# Minibinder substitutions against a phage head closure protein

The starting design was a 67-residue minibinder that rested its first and third helices against the target, a phage head closure protein. All structures and binding outcomes described here were predicted from models of the complex, and none was measured.

Target sequence: MNIGKMNSRIKIEVRTYAIVSGKKVYEPWEEYYNTWCEVLDLIGQEKYDAYNSKLENSLKFKCRLCLLLKNLAKDIRLKTIGKEYRIMFNEMFYNIVFIDTLGNSKTEIMFQAIAVG

Starting binder: DEEERERLRSLAYQAAQDVFLKNDVPEEIKEVAFEAAMEAVNASNGDNFFDDIEAAVKAALEREQQQ

This is the structural model for those sequences.
């Protein structure tokens, strides 16, 4: 993990909800985790693929792996009901669309997320 | 510079918190472990930053648990 490249501040928020009569009822967003990470733009083929799929507003957030981020990744991959996560970076919100374990790295994890406003 | 030091201290603080969560550490011994983490920031040259922090934190916790 190159600590010198971890120079971008992000806040990860979580929101819980219950299903009442077939509809989601949300609680307010709360801070889940706040850290420094490396933010990467899409490059080369990734950029062309994103443009064709209308995901060109996405960024990659490479973070130090920790228990809280392992639990977040588990919730997203298992599609855990009753929770939603988002990333805030530079006053914009991003929804996580892909989780890259970086070859089962024990030190790093990467989130690809798309800007939603 | 000072912004860089704040960033490193923040990352060290979070690394210590992660150790506490993984080991279910009692609240009363956390302060000593945080102090160890901050000392390790000053001594680390950055190449093995997180490993240095975790080692210092774990060593401090072991000393407290032997009392």
């Amino acid at each position: 993990m190159n600590i010198g490249k971890m120079n971008s501040r992000i806040k990860i928020e979580v929101r819980t909800y219950a299903i009442v009569s077939g509809k989601k009822v949300y609680e307010p967003w709360e801070e889940y985790y706040n850290t420094w990470c490396e933010v990467l733009d899409l490059i080369g083929q990734e950029k062309y693929d994103a443009y064709n799929s209308k995901l060109e507003n996405s960024l990659k957030f490479k973070c130090r792996l920790c228990l809280l981020l392992k639990n977040l990744a588990k919730d997203i991959r298992l599609k855990t009901i009753g929770k939603e996560y988002r990333i805030m970076f530079n006053e914009m919100f991003y929804n996580i669309v892909f989780i890259d374990t970086l070859g089962n790295s024990k030190t790093e994890i990467m989130f690809q997320a798309i800007a939603v406003g | 510079d000072e912004e860089e030091r704040e960033r490193l201290r923040s990352l060290a603080y979070q690394a210590a918190q992660d150790v506490f969560l993984k080991n279910d550490v009692p609240e009363e011994i956390k302060e000593v472990a945080f102090e160890a983490a901050m000392e390790a920031v000053n001594a680390s040259n950055g190449d093995n930053f997180f490993d240095d922090i975790e080692a210092a934190v774990k060593a401090a916790l072991e000393r407290e648990q032997q009392q």

Binder Leu8, Leu11, Phe49 and Phe50 gathered around target Ile3, while binder Arg7 hydrogen-bonded to the nearby target backbone. Further along helix 1, Gln14 met the target strand from Tyr33 to Thr35, and Asp18, Leu21 and Lys22 lay against target residues Cys66 to Leu68. On helix 3, Glu54 formed a salt bridge with target Arg64. Each variant was made from the baseline, meaning the best design up to that point.

## Helix 1 and the target strands

L8I/V19F/L21P altered Leu8, which packed against target Ile3, Val19, which had no steady target contact, and Leu21, which rested on target Leu68. The result was a large predicted loss, and the binder could not be placed with confidence. Proline may have disrupted helix 1, but its effect was not separated from the others.

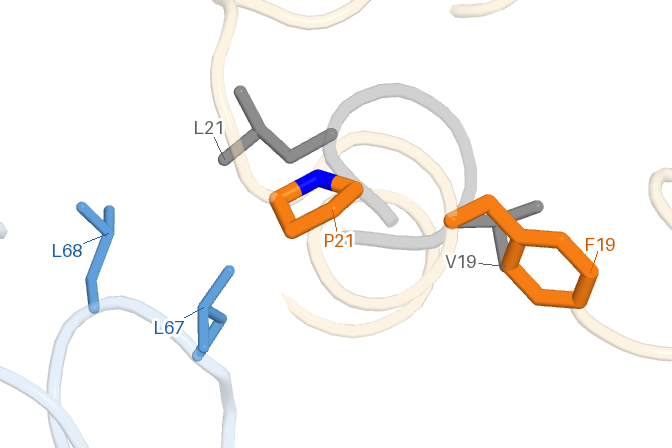
L21P and V19F near target Leu67 and Leu68, with old side chains in gray, new ones in orange and target residues in blue. In every panel, a dashed line is a polar contact in that particular model; a bond that most other predictions lack is treated as absent in the text.

Q14E replaced a glutamine that touched target Tyr33 and Thr35 and hydrogen-bonded to Thr35 and the Asn34 backbone. It was predicted to strengthen binding and became the baseline. Glu14 kept the Thr35 contacts and added a salt bridge with target Arg9, while binder Ser10 gained hydrogen bonds to target Arg9 and Trp36. Glutamate probably suited the site by offering the arginine a negative charge at the same reach as glutamine.

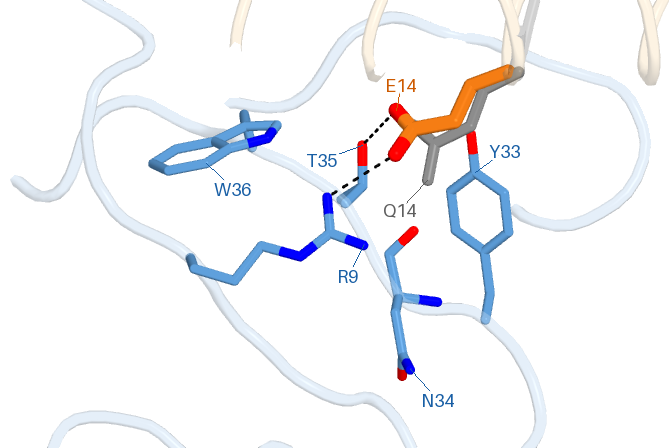
Q14E with target Arg9 and Tyr33 to Trp36.

R7W/L8N/E54D involved both contacting helices. Arg7 had hydrogen-bonded to the backbone of target Ile3 and Met6 and lain against Met6 and Trp36; Leu8 had only grazed Ile3, and Glu54 had paired with target Arg64. The combination was predicted to be severely damaging. No reliable pose emerged, and lost hydrogen bonds, added polarity or the shorter acid could each have contributed.

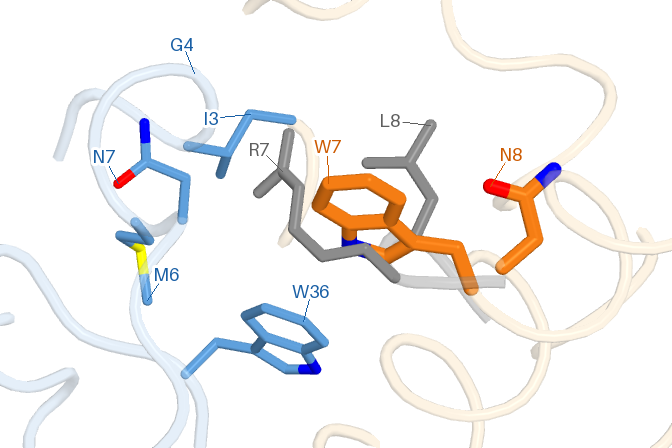
R7W and L8N, laid onto the earlier design's pose, near target Ile3, Met6 and Trp36.

R7Y/E14D/A15V replaced the same arginine, shortened the glutamate that held target Arg9 and Thr35, and enlarged an alanine that brushed target Arg64. By the model, this variant was far less likely to bind. It had no convincing placement, perhaps because two polar anchors were disturbed at once.

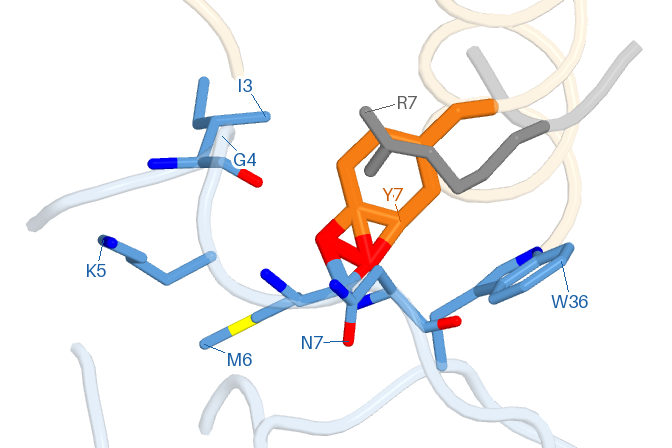
R7Y beside target Ile3 to Asn7 and Trp36.

R7F changed only the arginine, with its backbone hydrogen bonds and its packing against target Met6 and Trp36. A large predicted loss followed, leaving the pose uncertain. A phenyl ring cannot donate those hydrogen bonds. Since all three aromatic replacements appeared in poor variants, the site probably depended on arginine's flexible reach and multiple donors.

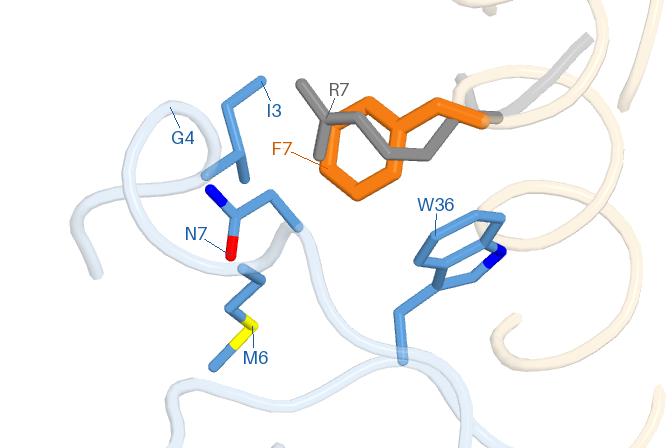
R7F beside target Ile3, Met6 and Trp36.

S10D put an acid in place of the serine that hydrogen-bonded to target Arg9 and Trp36. The substitution was predicted to be advantageous and was carried forward with Q14E. Asp10 both hydrogen-bonded to Trp36 and packed against it. A negative charge near Arg9 may also have helped, although the hydrogen bond to that residue was gone and no salt bridge replaced it.

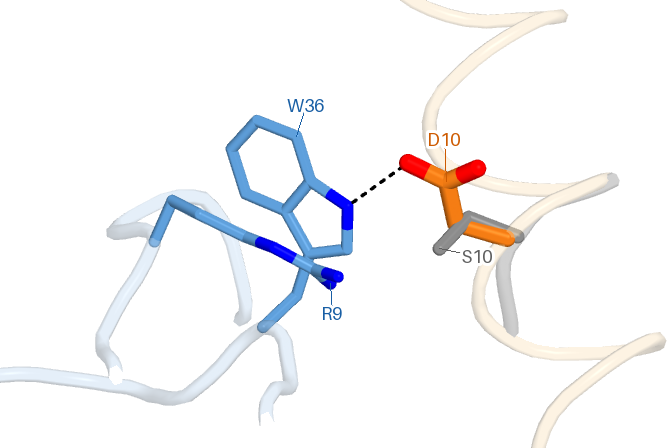
S10D with target Arg9 and Trp36.

## The surface spanning target Ile3, Arg9 and Arg64

F49S removed a helix 3 ring that sat against target Ile3. It was predicted to weaken binding greatly, and the model found no dependable pose. Serine was probably too small and polar to cover the isoleucine.

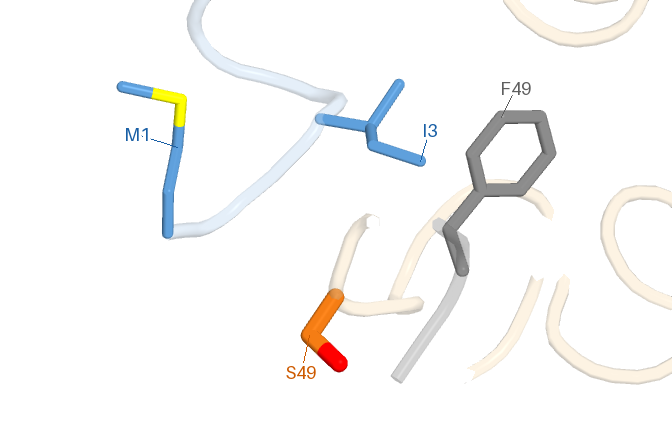
F49S near target Met1 and Ile3.

L11I/A15D/F50Y changed Leu11, which touched target Ile3 and Trp36, Ala15, at the edge of target Arg64, and Phe50, which contacted target Met1, Ile3, Met6 and Arg64. The predicted loss was large. Ile11 now packed against Arg64, which formed salt bridges with binder Asp15 and Glu14 instead of Glu54. Tyr50 made no steady contact, and binder Leu8 left Ile3. The new charge pairs apparently could not make up for the lost nonpolar packing.

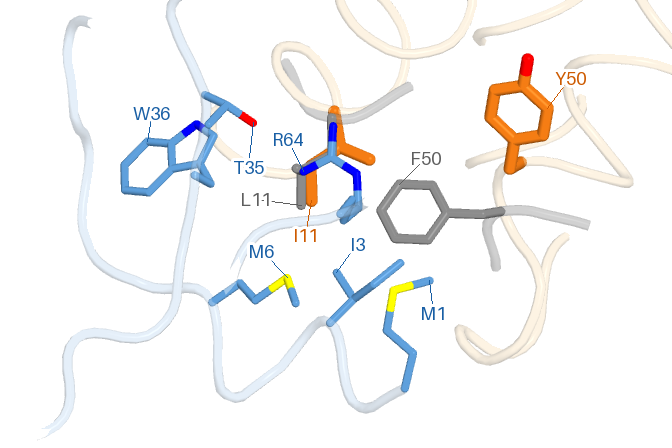
L11I and F50Y among target Met1, Ile3, Met6, Trp36 and Arg64.

E54M exchanged the acid paired with target Arg64 for an uncharged side chain. The model rated this variant much less likely to bind. Met54 scarcely reached Arg64, and binder Leu8 and Leu11 both lost target Ile3, although binder Arg7 gained packing against target Met6. The salt bridge may have helped seat this baseline on the nonpolar patch.

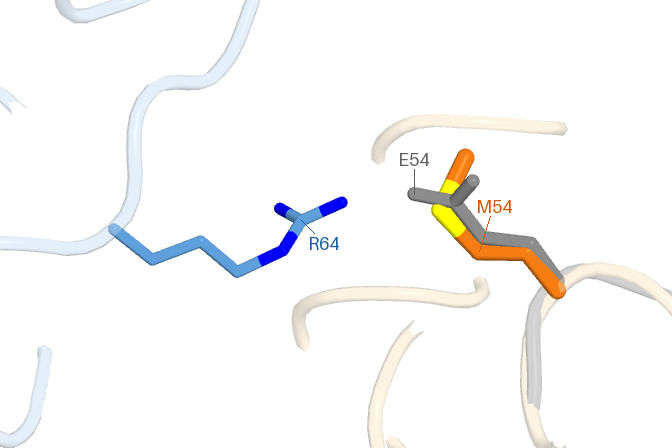
E54M beside target Arg64.

F49H placed a different ring where phenylalanine had met target Ile3. It was predicted to be highly damaging, and no trustworthy complex resulted. Taken with F49S, this suggested that position 49 needed nonpolar bulk, which histidine's smaller, polar ring did not supply.

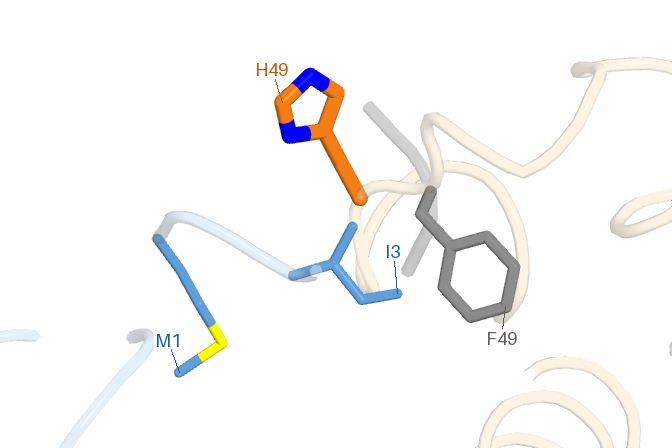
F49H, laid onto the earlier design's pose, near target Met1 and Ile3.

E14N/L21P/E54I removed the acids paired with target Arg9 and Arg64, along with the leucine on target Leu68. Predicted binding weakened sharply, and the binder's position was unresolved. The loss of both charges and a proline within the helix were all plausible causes.

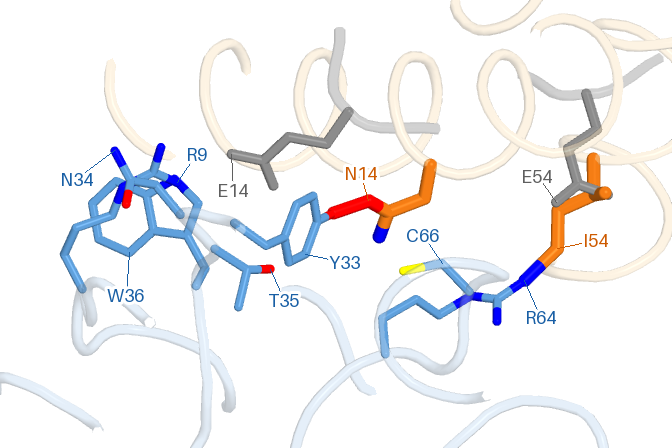
E14N and E54I with target Arg9, Thr35, Trp36 and Arg64.

D10G/E14K/A15V altered the aspartate on target Trp36, the glutamate on target Arg9 and Thr35, and the alanine near target Arg64. This brought a large predicted loss, with no well-defined pose. Lysine could have repelled Arg9 and glycine could have loosened the helix, though neither was tested alone.

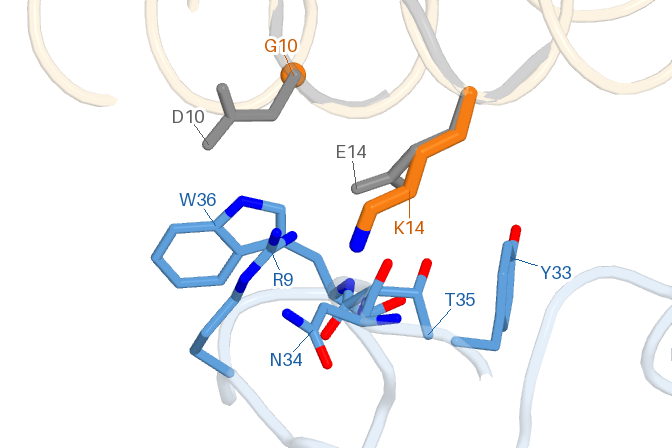
E14K and D10G, laid onto the earlier design's pose, near target Arg9, Thr35 and Trp36.

## The nonpolar patches at target Leu67 and Ile3

K22L replaced a lysine that lay against target Leu67. The substitution was predicted to be very damaging. Leu22 still touched Leu67, but further up the helix Leu8 and Leu11 lost their packing against target Ile3. The local contacts did not explain why.

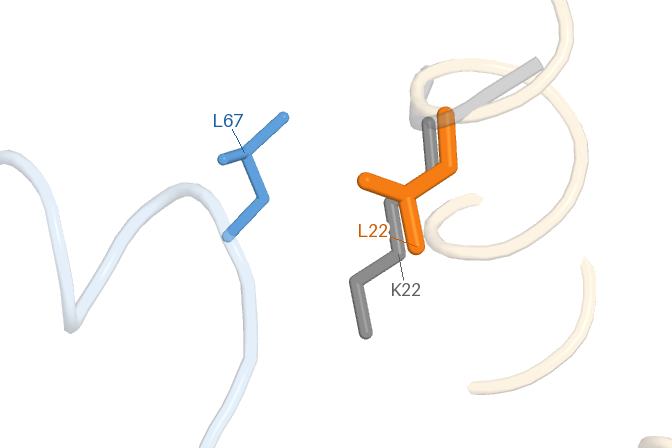
K22L beside target Leu67.

L8K/L21M/F50Q changed the leucines on target Ile3 and Leu68 and the phenylalanine spanning target Met1, Ile3, Met6 and Arg64. By the model, binding became far less likely. The binder adopted a different pose, with Met21 against target Asn7 and Trp36 and neither Lys8 nor Gln50 in steady contact. Placing two polar side chains in the cluster around Ile3 probably undermined the original fit.

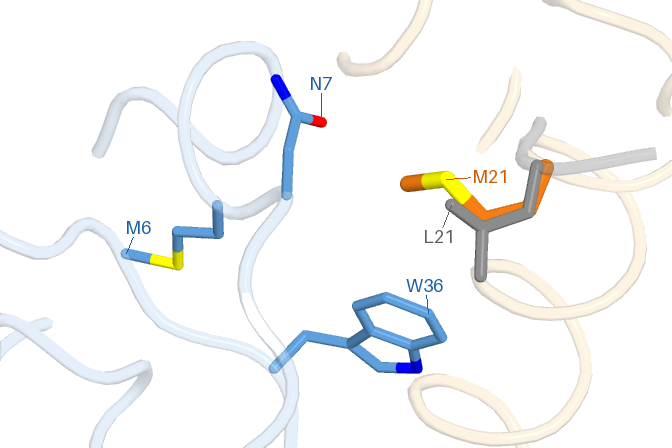
L21M near target Met6, Asn7 and Trp36, with the old binder laid onto the new pose.

L8F enlarged a side chain that packed against target Ile3. It gave a predicted gain and joined Q14E and S10D in the baseline. Phe8 kept the Ile3 contact, while binder Leu11 lost its own. The broader ring may have covered the isoleucine more fully, taking over part of Leu11's role.

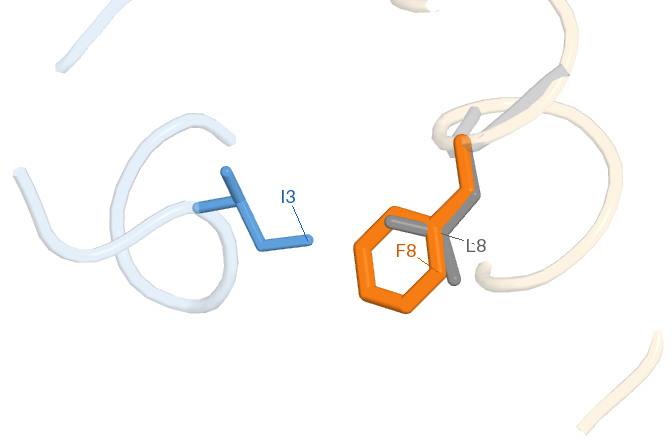
L8F beside target Ile3.

## Helix 1 along target Trp36, Arg64 and Leu67

L11M/K22E/K58E changed Leu11, now resting on target Trp36, Lys22, on target Leu67, and Lys58, which had no steady target contact. Together they were predicted to weaken binding greatly. Met11 reached target Ile3, Met6 and Trp36, and Glu22 stayed on Leu67, but binder Asp18 traded its hydrogen bond to the Leu67 backbone for one to target Tyr33. The charge reversals may have unsettled that end of the interface.

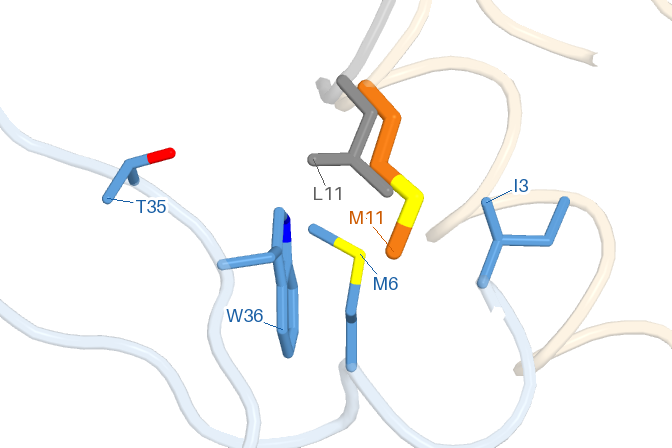
L11M with target Ile3, Met6, Thr35 and Trp36.

K22E alone reversed the charge of the residue on target Leu67. This was enough for a large predicted loss. The Leu67 contact persisted, binder Leu11 gained target Met6, and a backbone hydrogen bond linked binder Glu14 with target Arg64, but binder Arg7 lost its bond to the target Ile3 backbone. Because leucine also fared poorly here, lysine's positive charge probably mattered, though no salt bridge to the target accounted for it.

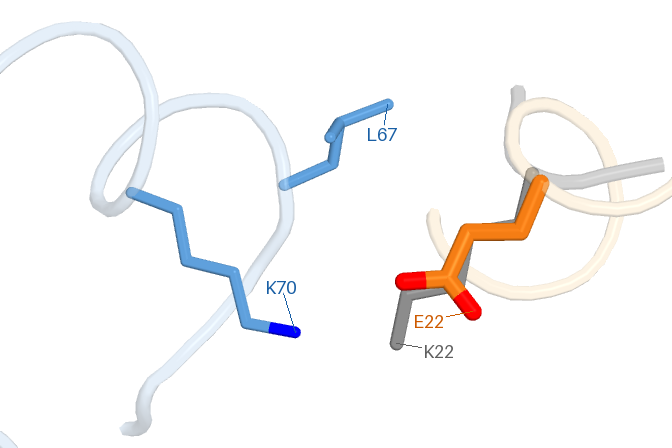
K22E near target Leu67 and Lys70.

L11M alone replaced the leucine on target Trp36 with a longer, unbranched side chain. It was predicted to be tolerated, with essentially no change, and the baseline stayed as it was. Met11 contacted target Ile3, Met6 and Trp36, while binder Asp10 stopped packing against Trp36. These changes may have offset each other.

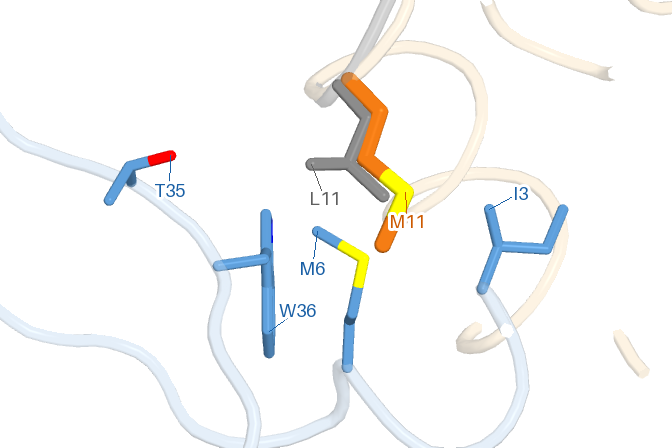
L11M among target Ile3, Met6, Thr35 and Trp36.

L11M/Y13R/A15V combined that substitution beside target Trp36 with changes at Tyr13, which had no steady target contact, and Ala15, which only skimmed target Arg64. The variant was predicted to strengthen binding and became the baseline. Met11 again reached target Ile3, Met6 and Trp36, Val15 packed against Arg64, and Arg13 made no lasting contact. Valine may have filled a gap beside Arg64; its earlier appearances in poor variants had coincided with the loss of Glu14. Still, neither A15V nor Y13R was isolated, so the gain belonged to the combination.

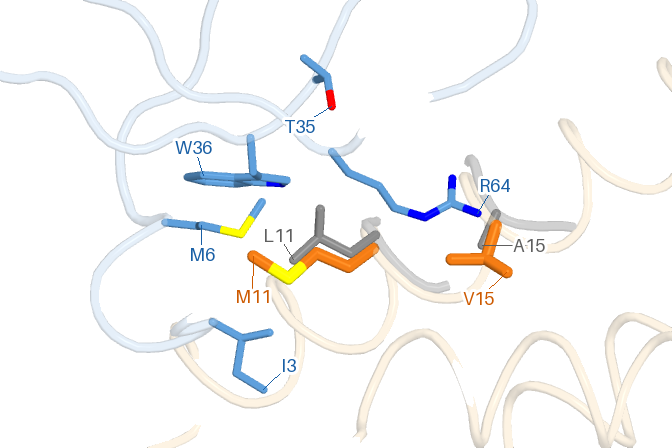
L11M and A15V with target Ile3, Met6, Trp36 and Arg64.

## The whole interface

The best design overall carried L8F/S10D/L11M/Y13R/Q14E/A15V. It showed a large predicted gain over the starting design, and its interface was modelled with confidence.

Final binder: DEEERERFRDMAREVAQDVFLKNDVPEEIKEVAFEAAMEAVNASNGDNFFDDIEAAVKAALEREQQQ

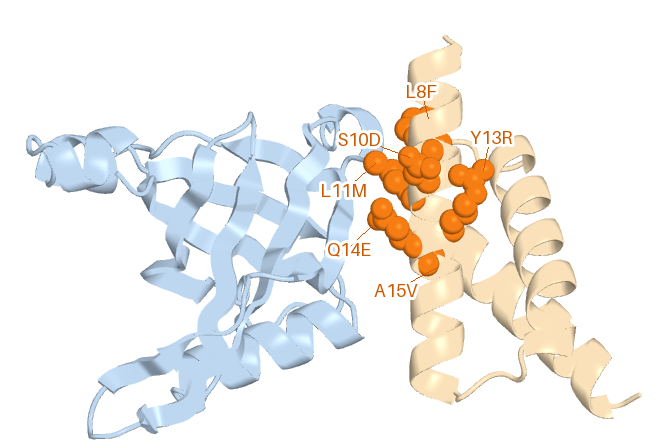
The final complex, with the target in pale blue, the binder in pale orange and side chains that differ from the start as orange spheres.

The predictions favored a nonpolar cluster around target Ile3, built from binder Phe8, Phe49 and Phe50, with methionine or leucine at position 11 against target Trp36. Beside it, they favored binder Arg7 for hydrogen bonds to the target backbone, Asp10 on target Trp36, and Glu14 between target Arg9 and Thr35.

At the other end of the final interface, binder Val15 packed against target Arg64, and binder Asp18, Leu21 and Lys22 covered target Cys66 to Leu68. Asp18 also supplied the salt bridge to Arg64 in place of Glu54, although replacing Glu54 with methionine had been very damaging in an earlier model.

The predictions disfavored an aromatic ring at binder position 7, polar residues at 49, and leucine or glutamate at 22. Polar residues at 8 or 50, proline at 21 and replacements for Glu14 also appeared in poor variants, but only alongside other substitutions. Overall, the models favored a binder that covered target Ile3 with large nonpolar side chains, offered acids to target Arg9 and Arg64, and kept its own Arg7 and Lys22.